The target is a methylated-DNA-[protein]-cysteine S-methyltransferase DNA binding domain-containing protein.

Target sequence: MREIPAYAERVLDLVERIPPGRVMSYGDVAEYLGEGGPRQVGRVLATWGGGVPWWRVIRTDGTPPPGHESECLRRWREEGTPVAGVRAQMRTARWDGTPL

Starting minibinder sequence: MLKEKSAEELLKIFREERKEAGEIFAEMKKRGYSKESQERQVKMVGRLVKQYERDLKNRPEVASVIEGLKKFVREERESLQ

The predicted pose of the binder on its target:
């Protein structure tokens, strides 16, 4: 049985808070948490991320996760995420992680 | 993609996922997992059920089974209080 680590919960909680139309990179998530790295964030989302807006976490160049391109594009369009071709526009869509 | 599946396929998927989640919850109790670990597991399942509800909001033929999943998660969460 695979137990969900406390770190994974912190990743999932943050990702749930990314607003529709906004994105973070895997590195942005790790930096915000002050823990782990982009690969660890990716592993959490691949393993337990089905119930969070995983399509809002992307590579820095705006590309979707491999194998999820069409679903990401659909979700981005539904949410008003700035898109050019098959890429989210990081410059304009990036969420800074700052609540008020 | 759940939106593209027939009602019959969806019901089978949800029945199996409920069974699997219930087995995991029961095993965690049997092995004496901490309350916090059990709460994280229940929360993860709750997130999945909320995503299903959102993705399938236009499919009334599965609405009652989704409500059943929500009740199942709620009861498990309450059992940990």
């Amino acid at each position: 049985m695979r137990e969900i680590p406390a770190y994974a919960e912190r990743v999932l909680d943050l990702v749930e808070r990314i607003p529709p139309g906004r994105v973070m990179s895997y590195g942005d998530v790790a930096e915000y948490l002050g823990e782990g790295g982009p690969r660890q964030v990716g592993r959490v989302l691949a393993t337990w991320g089905g119930g969070v807006p995983w399509w809002r976490v992307i590579r820095t160049d705006g590309t979707p996760p491999p194998g999820h391109e069409s679903e990401c594009l659909r979700r981005w369009r539904e949410e008003g995420t700035p898109v050019a071709g098959v890429r989210a526009q990081m410059r304009t869509a990036r969420w800074d992680g700052t609540p008020l | 993609m759940l939106k593209e599946k027939s009602a019959e396929e969806l019901l089978k998927i949800f029945r199996e996922e409920r069974k699997e989640a219930g087995e995991i919850f029961a095993e965690m109790k049997k092995r004496g997992y901490s309350k916090e670990s059990q709460e994280r597991q229940v929360k993860m399942v709750g997130r999945l059920v909320k995503q299903y509800e959102r993705d399938l909001k236009n499919r009334p033929e599965v609405a009652s089974v989704i409500e059943g999943l929500k009740k199942f998660v709620r009861e498990e969460r309450e059992s940990l209080q």

The structures and binding effects described here, however plausible, are computed predictions rather than measurements.

## Mutant 1: R40L and M44F

Both replacements sit in the binder's second helix. R40 hydrogen-bonds to the backbone of target I4 and lies against P5, A6 and E9, while binder M44 touches target I4.

The mutant scores level with the starting design, which remains the current lead. L40 still meets target A6 and E9 but cannot make the hydrogen bond, and F44 spans target I4 and W48. Nearby hydrogen bonds also rearrange, so gains and losses may cancel.

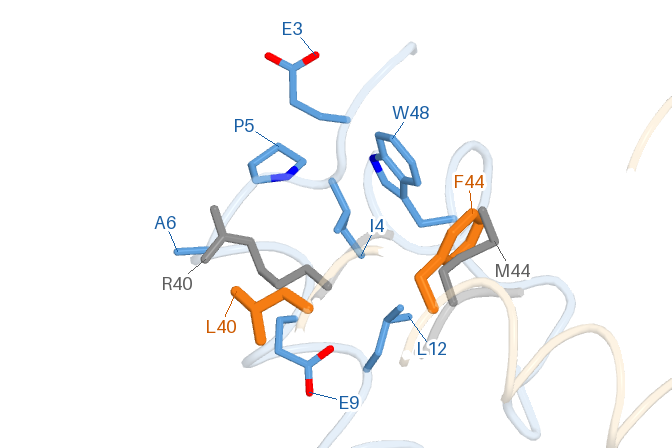
R40L and M44F near target I4, A6, E9 and W48, with old side chains gray, new ones orange and target residues blue. Each close-up shows one of several predicted models, with close polar atoms joined by dashes; the description keeps to bonds found in a majority of the models.

## Mutant 2: K43G and R47M

These second-helix residues face an acidic patch. Binder K43 forms salt bridges with target E9 and D13, and binder R47 pairs with E9, D13 and E16 while resting on L12 and G51.

The result scores far below the current lead, and the binder cannot be placed reliably. Removing both positive charges probably leaves the patch without partners, and glycine may also loosen the helix.

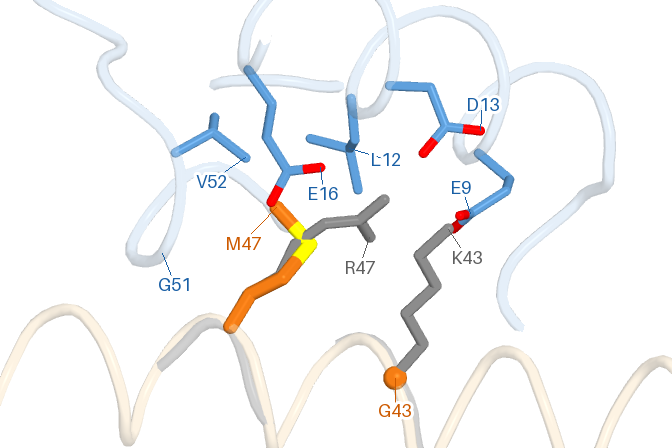
K43G and R47M overlaid on the earlier pose, near target E9, D13 and E16.

## Mutant 3: Q41E and K43E

Glutamates replace second-helix Q41, which grazes target R2 and I4, and K43, the partner of target E9 and D13.

This pair scores far below the current lead, with no dependable binding geometry. E43 would face the target's carboxylates, so repulsion is a likely cause, though E41 could share the blame.

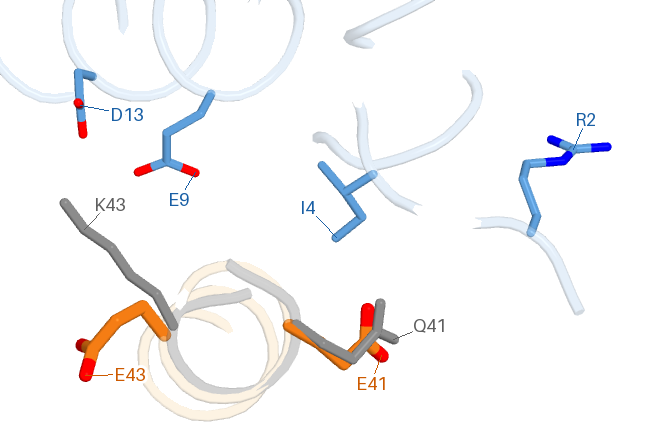
Q41E and K43E overlaid on the earlier pose, near target R2, I4, E9 and D13.

## Mutant 4: Y33N and R47H

Y33, in the loop between the binder's first two helices, lies against target M1 and E3. It becomes asparagine, while histidine replaces binder R47 opposite target E9, D13 and E16.

The mutant scores far below the current lead, and its position on the target is uncertain. Histidine is shorter than arginine and mostly neutral, so it probably cannot sustain the salt bridges. The loop replacement's share is unknown.

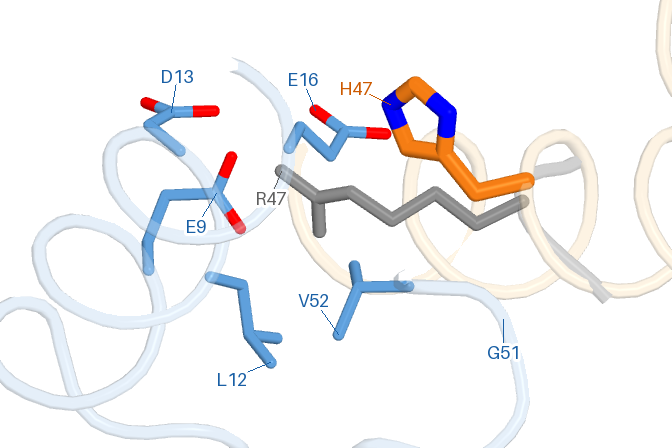
R47H overlaid on the earlier pose, near target E9, L12, D13 and E16.

## Mutant 5: E4D and L48Y

E4, in the binder's N-terminal loop, has no consistent target partner. L48, on the second helix, rests on the target loop at G50 and G51.

Together the replacements score far above the current lead, and both are carried forward. D4 forms a salt bridge with target R74, while Y48 covers the same glycines and hydrogen-bonds to the G50 backbone. Binder M1 also settles against target R74 and R75, and binder M44 reaches target W48. Glycines leave their backbone accessible, which plausibly suits a flat ring bearing a hydroxyl, but neither replacement can be credited alone.

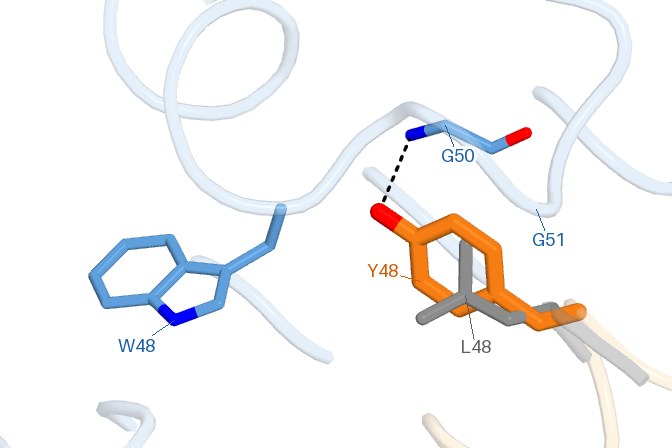
L48Y beside target W48, G50 and G51.

## Mutant 6: M44L

Binder M44, on the second helix, now touches target I4 and W48. Leucine offers a branched hydrophobic side chain of similar volume.

Scoring above the current lead, this mutant takes its place. L44 has the same partners, so the contacts alone do not explain the gain. Perhaps the less flexible leucine gives up less freedom on settling into this site.

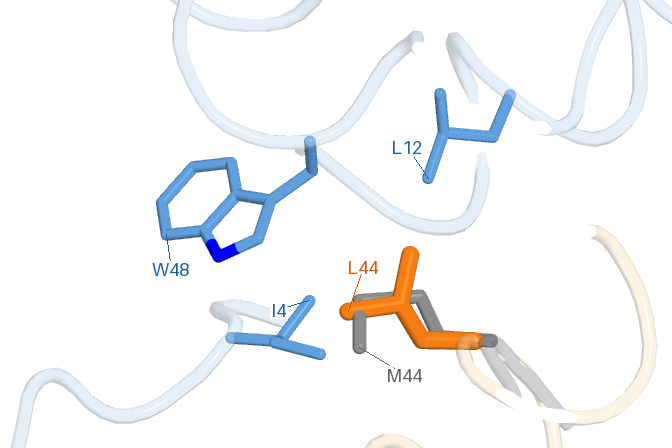
M44L beside target I4, L12 and W48.

## Mutant 7: D55E

Farther along the second helix, D55 forms a salt bridge with target R75. Glutamate keeps the charge and adds a methylene.

It scores below the current lead, so aspartate stays. The salt bridge survives, and binder E27 even gains contact with target M1, leaving no obvious cause. The longer side chain may reach R75 in a less comfortable conformation.

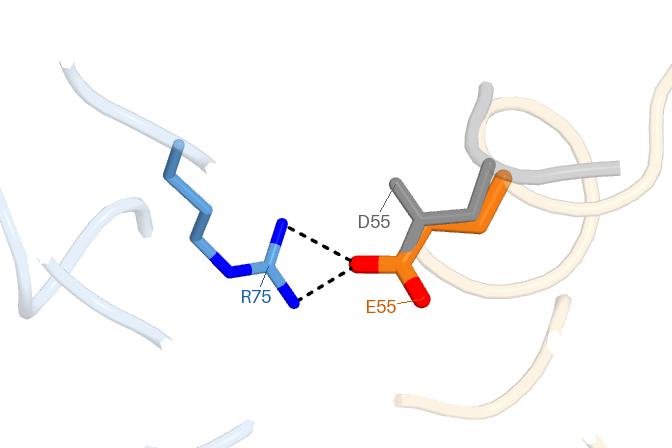
D55E opposite target R75.

## Mutant 8: D55Q

The same binder aspartate, paired with target R75, now becomes a neutral glutamine.

This mutant scores far below the current lead. Q55 only brushes R75, and the binder's N-terminus loses some of its hold, with M1 leaving target R75 and D4 no longer bridging to target R74. Glutamine and glutamate are similar in length, so the two results suggest that charge matters here, with aspartate's shorter reach a further advantage.

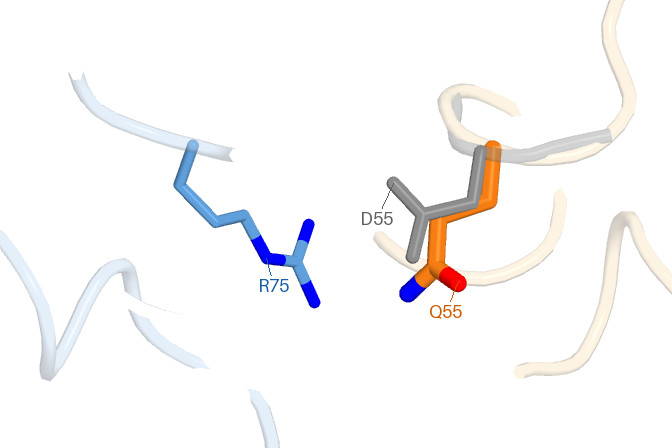
D55Q opposite target R75.

## Mutant 9: R47N

Here only binder R47 changes. In the current lead it forms salt bridges with target E9, D13 and E16 and leans on L12 and G51.

Asparagine scores far below arginine and yields no trustworthy placement. This isolates the importance of position 47: a short, neutral amide presumably supplies neither the charge for the acidic patch nor the length to lie along L12.

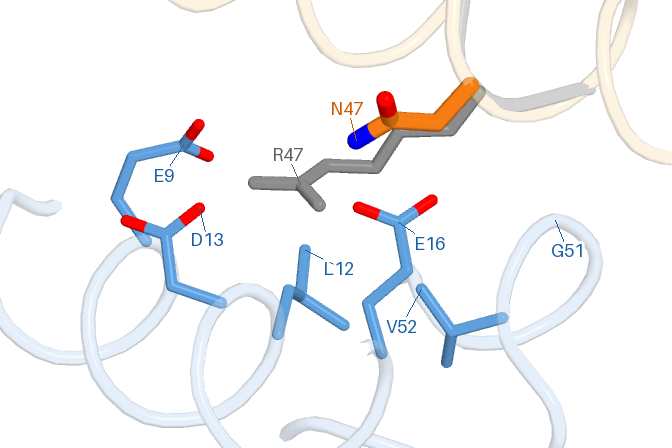
R47N overlaid on the earlier pose, near target E9, L12, D13 and E16.

## Mutant 10: R47N and K50Y

The replacement of binder R47 at the acidic patch returns, joined by tyrosine one helical turn away, where K50 lightly touches target E16.

The combination scores far below the current lead, and no convincing complex emerges. R47N alone could account for that, and the added ring does not appear to compensate.

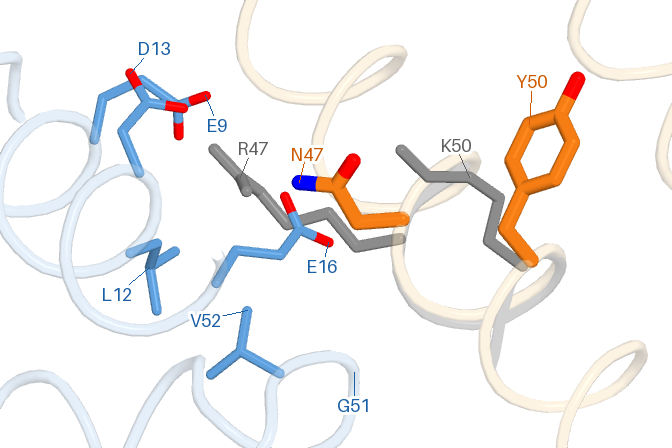
R47N and K50Y overlaid on the earlier pose, near target E9, D13 and E16.

## Mutant 11: M1V and D4L

In the binder's N-terminal loop, M1 lies against target E71, R74 and R75, and D4 pairs with R74.

With both replaced, the design scores below the current lead. Neither V1 nor L4 holds a steady contact. Elsewhere, binder Q41 gains a hydrogen bond to the target I4 backbone while binder S37 loses its bond to target E3. Valine probably lacks methionine's reach, and leucine cannot form a salt bridge, but their separate costs are unresolved.

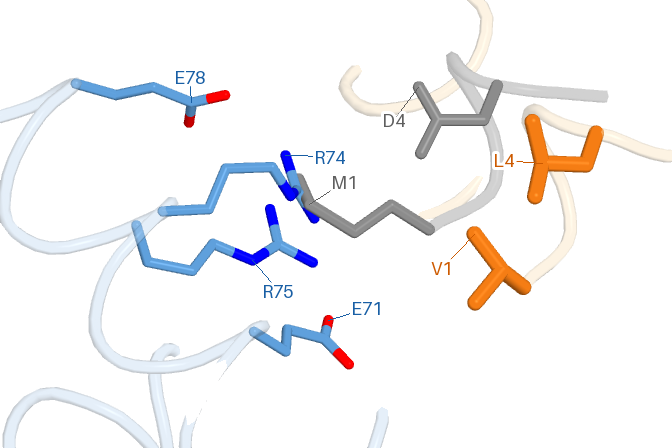
M1V and D4L near target E71, R74, R75 and E78.

## Mutant 12: L44V and R47N

Two second-helix side chains shorten together: L44, which touches target I4 and W48, and R47, which pairs with target E9, D13 and E16.

The mutant scores far below the current lead, without a reliable bound arrangement. Since R47N does this by itself, we learn little about valine at position 44.

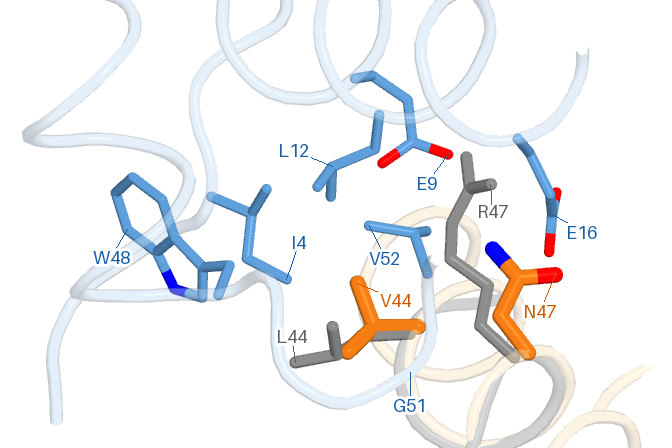
L44V and R47N overlaid on the earlier pose, near target I4, E9, E16 and W48.

## Mutant 13: Q51M

Binder Q51, on the second helix, touches the target loop at G51. Methionine exchanges its polar amide for a nonpolar thioether.

The replacement scores above the current lead and is kept. M51 retains the G51 contact and extends across target V52, P53 and W55. A flexible hydrophobic chain probably suits this nonpolar surface better than an amide that needs hydrogen-bond partners.

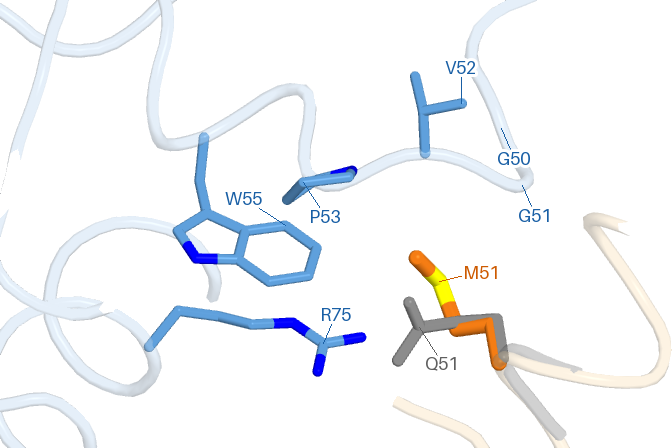
Q51M beside target G51, V52, P53 and W55.

## Mutant 14: I24T

On the binder's first helix, I24 rests against target M1. Threonine is also branched, but smaller and more polar.

The two designs score about alike, and isoleucine stays. T24 still touches target M1, and binder K43 regains close contact with target E9. Threonine apparently offers enough surface at this position.

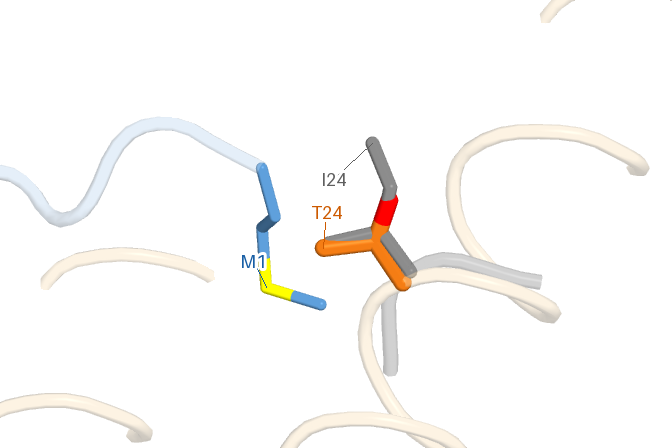
I24T beside target M1.

## Mutant 15: Y33V

Valine replaces the binder's loop residue Y33, which lies against target M1 and E3.

This mutant scores on a par with the current lead and is not adopted. V33 hardly reaches E3, and binder S37 loses its hydrogen bond there. However, binder M28 shifts from target M1 to E3, binder R31 forms a salt bridge with E3, and binder Q41 hydrogen-bonds to the target R2 backbone. The neighbors seem able to make up for the missing ring.

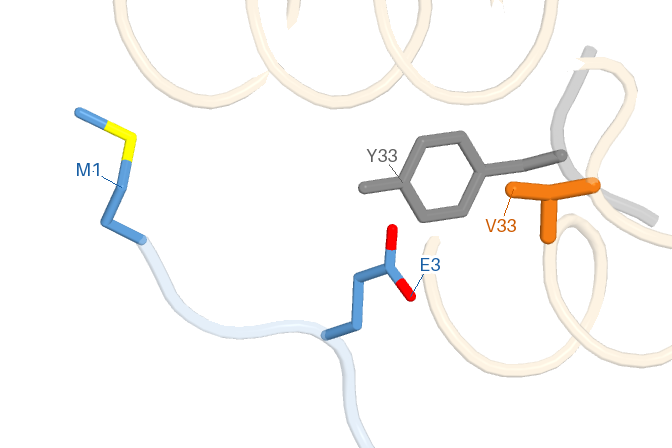
Y33V beside target M1 and E3.

## Mutant 16: V62L

Binder V62 sits in the loop after the second helix and has no persistent contact with the target.

Leucine scores about the same, leaving the current lead unchanged. L62 finds no steady partner either, which probably explains the indifference.

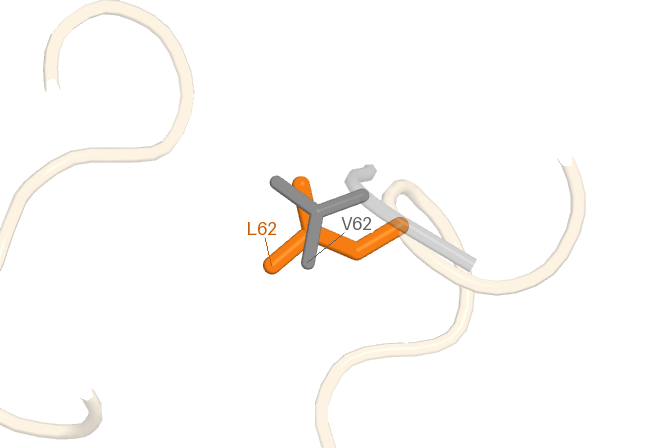
V62L, with no target residue close enough to be drawn.

## The resulting design and its lessons

The best design overall is mutant 13, which carries E4D, M44L, L48Y and Q51M. It scores far above the start, and its interface is confidently predicted.

Final sequence: MLKDKSAEELLKIFREERKEAGEIFAEMKKRGYSKESQERQVKLVGRYVKMYERDLKNRPEVASVIEGLKKFVREERESLQ

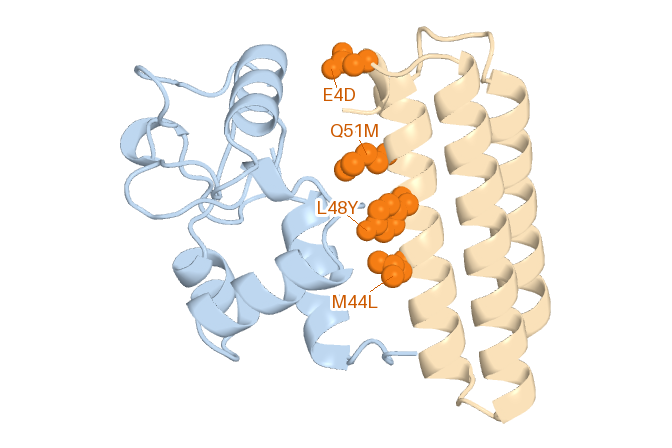
The final complex, with the target pale blue, the binder pale orange and the side chains changed by E4D, M44L, L48Y and Q51M as orange spheres.

The predictions favor a second helix that matches the target's charges. R47 faces target E9, D13 and E16, supported by K43, whose importance is less certain because it never changes alone. At binder position 55, a short, acidic aspartate best suits target R75.

Among these charges, the models favor leucine at 44 against target I4 and W48, and methionine at 51 against target V52, P53 and W55. Tyrosine at 48, over the target's glycines, is favored jointly with aspartate at 4, beside target R74. Binder M1 and K3 extend that end of the interface, K3 pairing with target E78.

Binder positions 24, 33 and 62 appear more forgiving, and R40L is tolerated alongside M44F. To preserve predicted binding, avoid a shorter, neutral residue at 47, a longer or uncharged one at 55, added acids at 41 and 43 together, and the joint loss of the binder's M1 and D4 contacts.